Reshaping a nanobody interface against FliK

The starting design was a 125-residue nanobody set against FliK, the flagellar hook-length control protein, from Flavobacteriales. All structures and outcomes here come from prediction, not from measurement.

Target, possibly a single domain of the protein: MPVVPSVGFQIRTLPVGYKRVNFNNRSYYAHNGIYFVKVNNYYEVITPEIGTVVYELPEDVEKVTIDGARYYEFNNVLYEKIQVDGTRAYEVIGFVEN

Starting nanobody: QVQLVESGGGSVQAGGSLRLSCAASGYTLSTYVVGWFRQAPGKEREGVAALNAAQDGWYYADSVKGRFTVSLDNAKNTVYLQMNSLKPEDTALYYCAAMTGTGFSQNKASDYDYWGQGTQVTVSA

Structure prediction before any mutation:
Amino acid sequence: MPVVPSVGFQIRTLPVGYKRVNFNNRSYYAHNGIYFVKVNNYYEVITPEIGTVVYELPEDVEKVTIDGARYYEFNNVLYEKIQVDGTRAYEVIGFVEN
Amino acid sequence: QVQLVESGGGSVQAGGSLRLSCAASGYTLSTYVVGWFRQAPGKEREGVAALNAAQDGWYYADSVKGRFTVSLDNAKNTVYLQMNSLKPEDTALYYCAAMTGTGFSQNKASDYDYWGQGTQVTVSA
């Protein structure tokens, strides 16, 4: 299993290749299934809100089938594949406990 | 054989300061994630602080933010935990731990591969 940062981990500079994510008038940053918010001059790892949409998932995402439907899980976050204006995307629909 | 050795523990009155050291043999700490954990009698072990020098990242538990600082001295291959404004509730056995990894610092003890024996910190009222 890949090692991922805990919620509350702070970093001075976002990883290369991060993407900006906007939801509910708030800006997040996402990189390989990890979400950040800016706090002063640093970034802090957070849990994404349900309804957050991203356009890519990490290569090592787990595929999960529930009642015949396909979902995706990474770092305890559960995603559903959706279409946004004809573009493939993934929406946070819940969380799993480990 | 990889070994982690903590030192710097002791007794201090509330409001005082201590600096814990974690020295390593057998590997270079700057390429690892180094974490500090503590366990008080009757309580579960908790992650206190962590440093990922390679990623310029860090973690502090809410209970210690602003009071504790983790740092690395590459020349001495030693990670420090500077503990200021100590409170009686900081009394615990403090452990240094290390993990190999390409990710960020972690507060989950199960992610750490190597552990020291612990150093006692006692803060009296």

Numbering runs sequentially along each chain, with no antibody scheme. The nanobody held the target's N-terminal stretch with two loops. In CDR2, D56, W58 and Y59 lay along the target strand G8 to I11 and the adjoining R12. In CDR3, F104, Q106 and N107 met the target loop at V4, P5 and S6. Each round made swaps in the nanobody, starting from the best design so far, called the parent.

Round 1 tried Q55I/T102V. Q55 in CDR2 only grazed target I11, and T102 in CDR3 had no steady contact. In the predictions, the pair appeared to be neutral, and the parent stayed. I55 packed on target I11 while V102 remained unengaged, so one added hydrophobic contact brought no evident benefit.

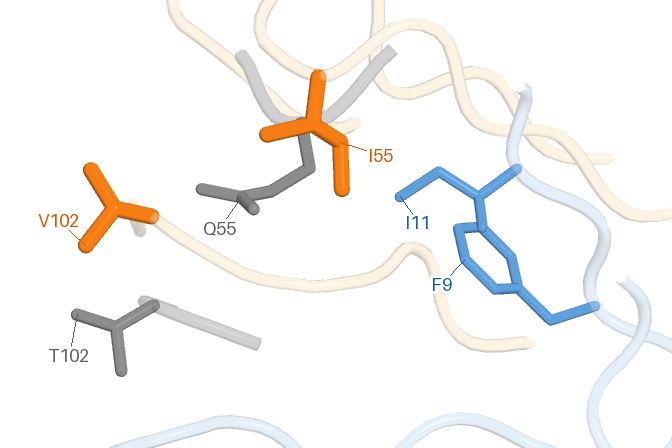
Q55I/T102V near target F9 and I11, with old side chains in gray, new ones in orange and target residues in blue. These views use one predicted model apiece and draw its polar contacts as dashes; the text goes by what most predictions agree on, which may be fewer bonds.

Round 2 tried G57E/Y59I in CDR2. G57 lay lightly against target F9, Q10 and I11, and Y59 packed on target G8 and F9. The variant's predicted interaction lost strength against the parent, and it was dropped. It could not be placed reliably on the target. A charged side chain beside the strand or the loss of an aromatic ring could have been responsible.

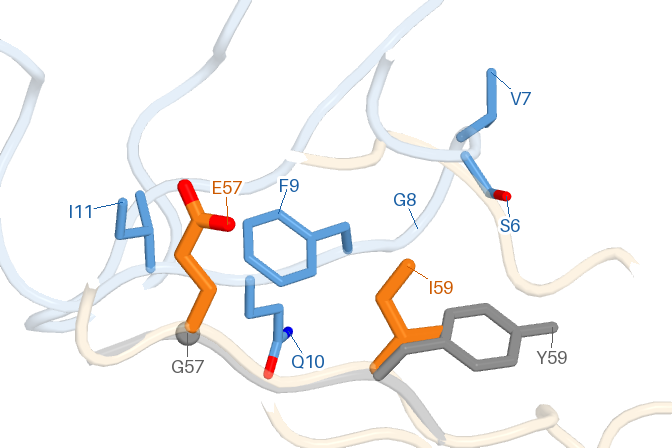
G57E/Y59I, laid onto the parent's pose, beside target S6 to I11.

Round 3 tried W58F/Q106A. W58 paired backbones with target Q10, made another hydrogen bond to it, and packed on target Q10, I11, R12 and Y42. Q106 hydrogen-bonded to target S6 and the V4 backbone, and packed on P5. This variant was flagged as probably looser and set aside. Its pose was uncertain. Both swaps removed hydrogen-bonding groups, so either could have mattered.

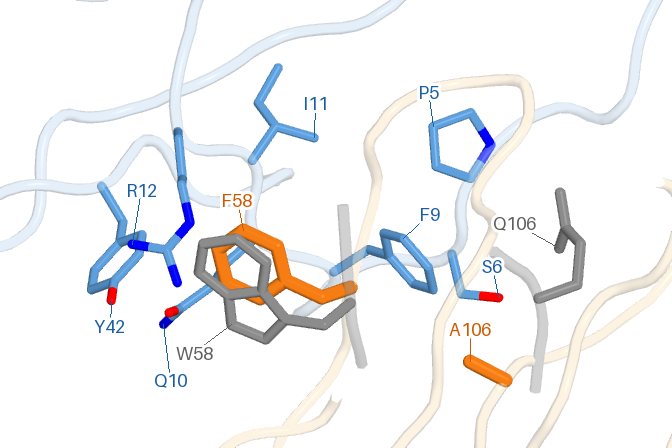
W58F/Q106A with target P5, S6, Q10, R12 and Y42.

Round 4 tried V33L/G103R. V33 in CDR1 had no lasting contact, and G103 in CDR3 just brushed target V3. The modelled bond with the target was stronger, and this variant became the parent. L33 reached target F9 and R103 packed on target V4, although N107 lost its hydrogen bond to target S6. Longer side chains plausibly filled spare room, since even arginine has a nonpolar stem, but neither swap was tested alone.

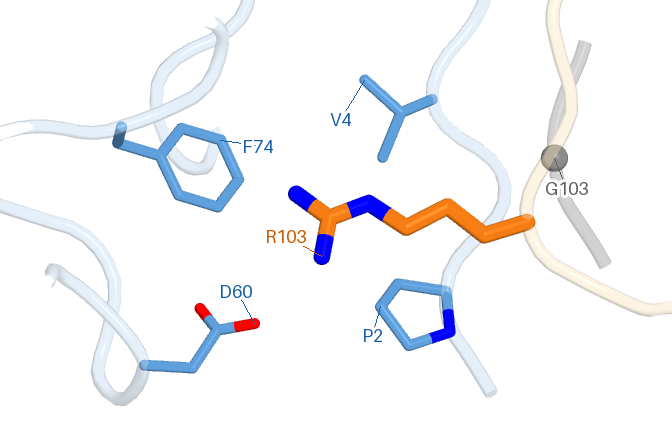
G103R near target P2, V4, D60 and F74, with the old binder laid onto the new pose.

Round 5 tried F104I. In the new parent, F104 packed on target V3. The swap appeared to compromise predicted binding and was not kept. I104 made only glancing contact with target V3, V4 and P5. Isoleucine is also hydrophobic, so the position seemed to need the reach or flat face of the ring.

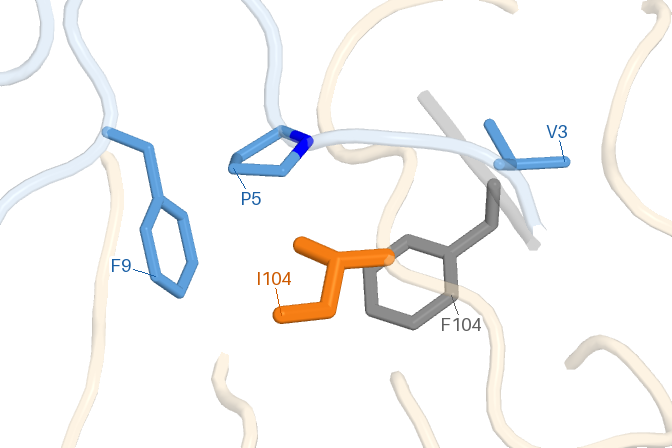
F104I beside target V3, P5 and F9.

Round 6 tried Q55I/M99T. Q55 now skimmed target V3, F9 and I11, while M99 in CDR3 had no steady contact. The computed interaction gained strength, and both swaps were carried forward. I55 packed on target V3 and F9, and T99 made no stable contact. T102 and F104 gained backbone hydrogen bonds to target V4 and S6 respectively, while Y59 stopped packing on target F9. Q55I had been part of a neutral pair in round 1, so the changed parent or an indirect effect of T99 may have contributed.

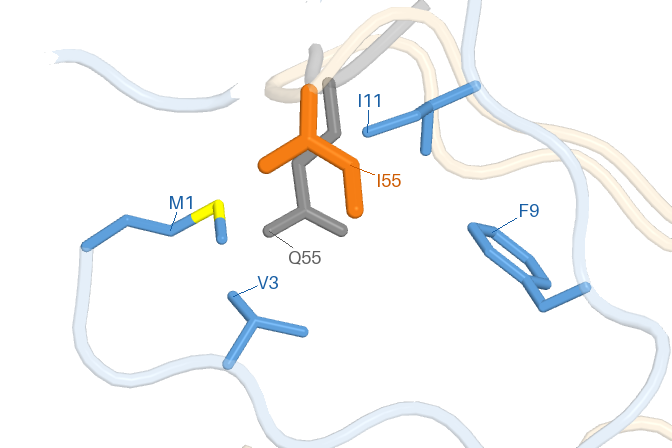
Q55I among target M1, V3, F9 and I11.

Round 7 tried I55D/F104V. I55 packed on target V3 and F9. F104 by now packed on target V3, P5 and F9 and paired backbones with V4 and S6. The prediction was for much looser binding, so the parent stood. D55 rested on target M1, and V104 kept only its packing on target V3. L33 picked up that valine too, but Q106 lost a hydrogen bond to the target V7 backbone. Adding charge and shrinking a side chain probably disrupted the same hydrophobic patch.

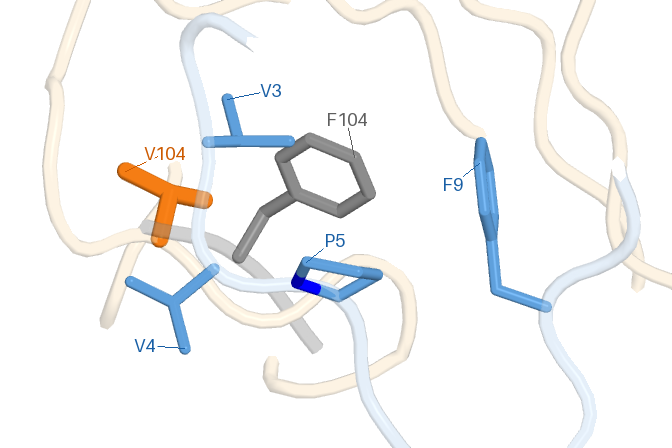
F104V with target V3, V4, P5 and F9.

Round 8 tried W58M. The tryptophan still hydrogen-bonded to target Q10 and packed on Q10, I11, R12 and Y42. With methionine, the expected bond with the target was far weaker, and the swap was discarded. No dependable pose emerged. A thin, flexible side chain presumably could not replace the broad indole ring and its hydrogen-bond donor.

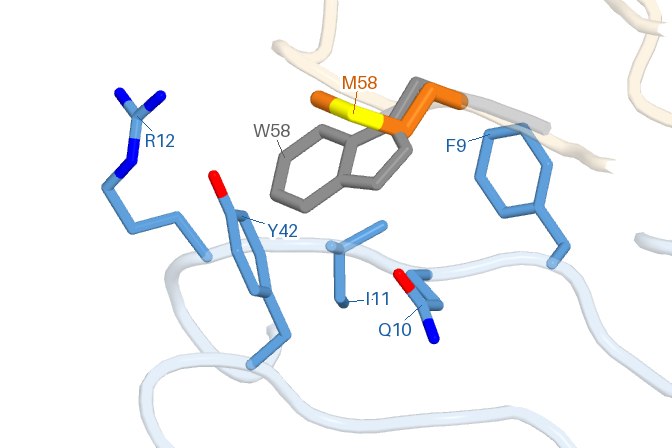
W58M with target F9 to R12 and Y42.

Round 9 tried N52Y in CDR2, where the asparagine scarcely reached target F9. The swap appeared to boost binding in the model and passed into the parent. Y52 packed on both target V3 and F9. As the only change, it could take the credit, the likely reason being that its ring covered nonpolar surface that a short, polar side chain could not.

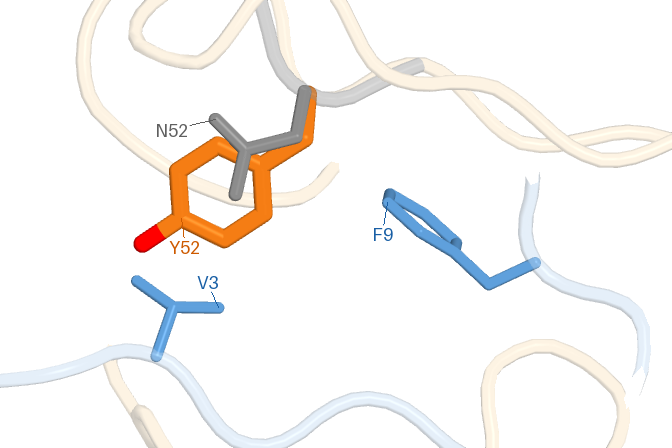
N52Y beside target V3 and F9.

Round 10 tried W58F/T102P. W58 held its usual contacts around target Q10, and T102 paired backbones with target V4. The predicted interaction lost a great deal of strength, and neither swap was retained. The variant had no trustworthy pose. Phenylalanine lacks the indole NH and proline lacks a backbone NH, so both loops may have lost their grip.

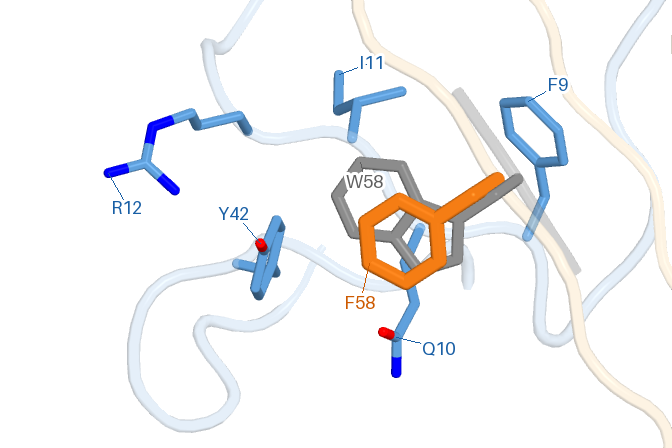
W58F with target F9 to R12 and Y42.

Round 11 tried W58H/Y59A. W58 spanned target Q10, I11, R12 and Y42, whereas Y59 only grazed target G8 and F9. The pair was flagged as probably far looser and left behind. H58 preserved the hydrogen bonds to target Q10 and the packing on Q10 and Y42, but no longer packed on I11 or R12. A59 and L33 settled on target F9 as I55 left it. Hydrogen bonding seemed insufficient without the larger ring, though Y59A may have shared the blame.

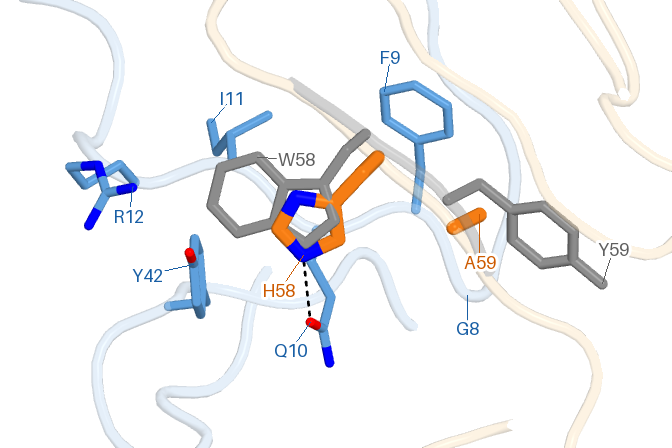
W58H/Y59A along target G8 to R12 and Y42.

Round 12 tried D56G. D56 paired backbones with target R12, packed on it and formed a salt bridge with it. The variant's computed bond with the target was weaker, so the aspartate stayed. G56 kept just the backbone hydrogen bond. This pointed to a contribution from the acidic side chain, although glycine's extra flexibility could also have carried a cost.

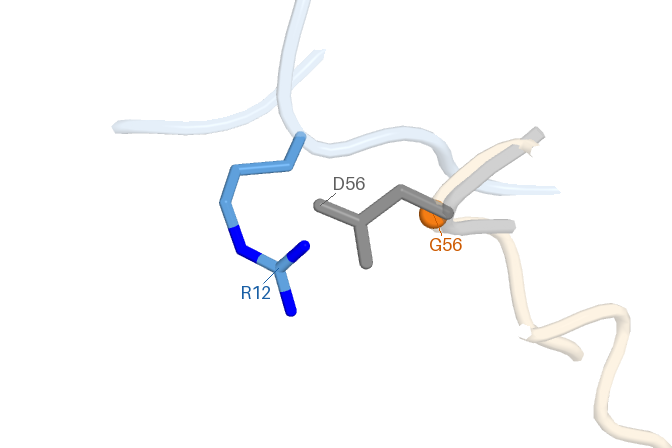
D56G opposite target R12.

Round 13 tried G57A/Q106A. G57 lightly touched target F9 to I11. Q106 hydrogen-bonded to the backbone of target S6 and V7 and packed on S6 and F9. The swaps appeared to compromise predicted binding severely and were dropped. A57 packed on target F9 and I11, and A106 retained F9 packing and a backbone hydrogen bond to S6, but lost the bond to V7. L33 and Y59 took up packing on target F9 as Y52 and I55 lost it. Crowding at 57 or the missing glutamine amide may have shifted the fit.

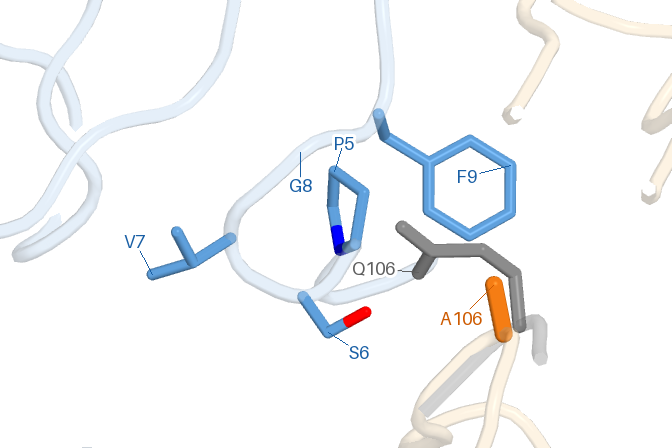
Q106A beside target P5 to F9.

Round 14 tried D56A/F104T. D56 held its salt bridge to target R12, and F104 covered target V3, P5 and F9 while pairing backbones with V4 and S6. The modelled interaction fell far below the parent's, and the variant went no further. Both new residues merely brushed the target. I55 also lost its packing on target V3, and T102 its backbone bond to target V4. L33 and Y59 gained packing, apparently too little to offset weakened anchors in both loops.

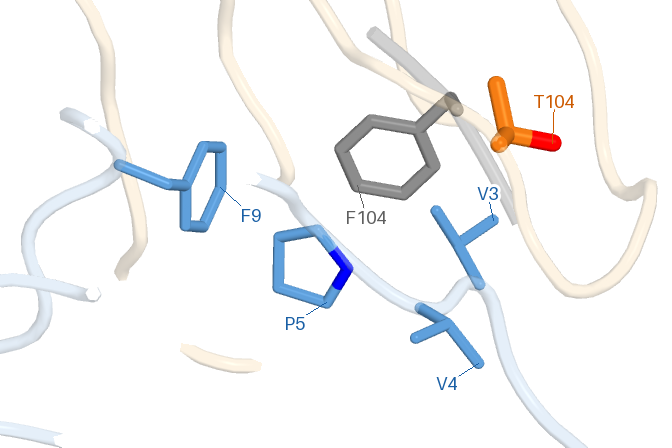
F104T with target V3, V4, P5 and F9.

Round 15 tried G57S/Y59H. Both old residues made only light contact, G57 with target F9 to I11 and Y59 with target G8 and F9. The variant was predicted to be much looser and was not adopted. S57 hydrogen-bonded to the target Q10 backbone, and H59 packed on target G8 and F9. L33, A50 and N107 also gained F9 packing. However, I55 lost it, and the backbone bonds from D56 to target R12 and from T102 to target V4 disappeared. The new contacts seemed to come at the expense of more valuable ones.

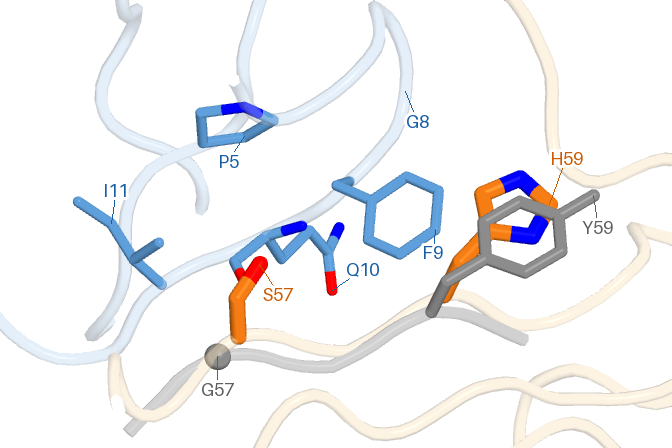
G57S/Y59H near target P5 and G8 to I11.

Round 16 tried G101K/T102V in CDR3. G101 had no steady contact, and T102 paired backbones with target V4. The predicted bond with the target was stronger, making this variant the parent. V102 kept the backbone pairing and added packing on target V3, plausibly because a methyl in place of threonine's hydroxyl suited that nonpolar neighbor. K101 made no lasting contact, so the contacts did not explain any part it played, and the gain belonged to the pair.

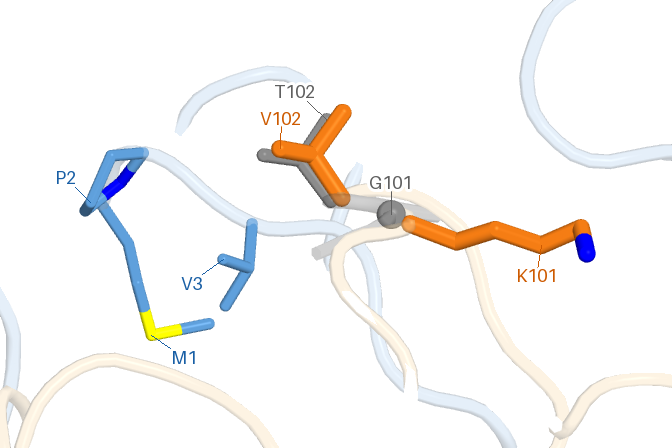
G101K/T102V near target M1, P2 and V3.

Round 17 tried I55K. The isoleucine now packed on target P2 and F9. In the model, the swap appeared to compromise binding heavily, and the parent was kept. K55 packed on target V3 but gave up both earlier contacts. Together with the aspartate variant in round 7, this suggested that charge of either sign fits poorly here.

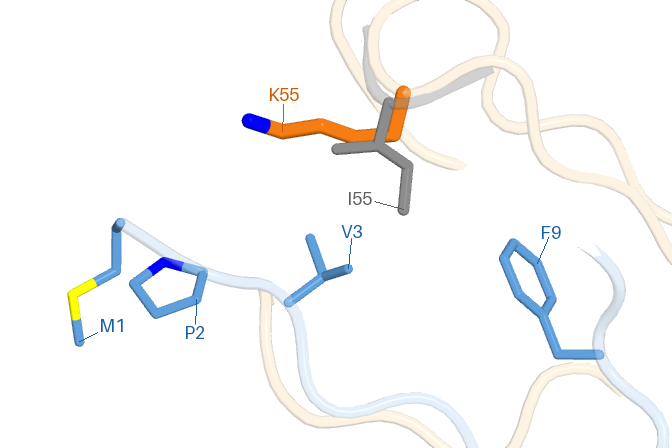
I55K among target M1, P2, V3 and F9.

The best design overall came from round 16 and carried V33L/N52Y/Q55I/M99T/G101K/T102V/G103R. It had a confidently modelled interface and was predicted to bind far better than the start.

Final nanobody: QVQLVESGGGSVQAGGSLRLSCAASGYTLSTYLVGWFRQAPGKEREGVAALYAAIDGWYYADSVKGRFTVSLDNAKNTVYLQMNSLKPEDTALYYCAATTKVRFSQNKASDYDYWGQGTQVTVSA

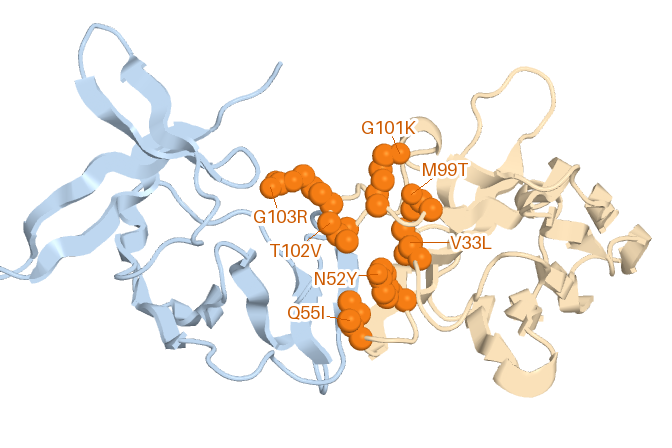
The final complex, with the target in pale blue, the binder in pale orange and side chains that differ from the start as orange spheres.

Against this target, the predictions favored a binder that pairs backbones with the N-terminal stretch and covers its nonpolar side chains. In CDR2, that meant tryptophan at 58, hydrogen-bonded to target Q10 and spread over I11, R12 and Y42, and aspartate at 56 facing target R12. The target patch of P2, V3, P5 and F9 suited aromatic rings at binder positions 52 and 104 and hydrophobic, branched residues at 55 and 102. In CDR3, V102 and F104 paired backbones with target V4 and S6, R103 lay on V4, and the Q106 amide suited the polar groups of S6 and V7.

The predictions disfavored smaller side chains at binder positions 56, 58 and 104, and charge at 55. Every variant that replaced G57, Y59 or Q106, or put proline at 102, also fared worse, though those swaps were only tested in pairs. New contacts tended to be favored when they left the backbone pairing and the main anchors in place.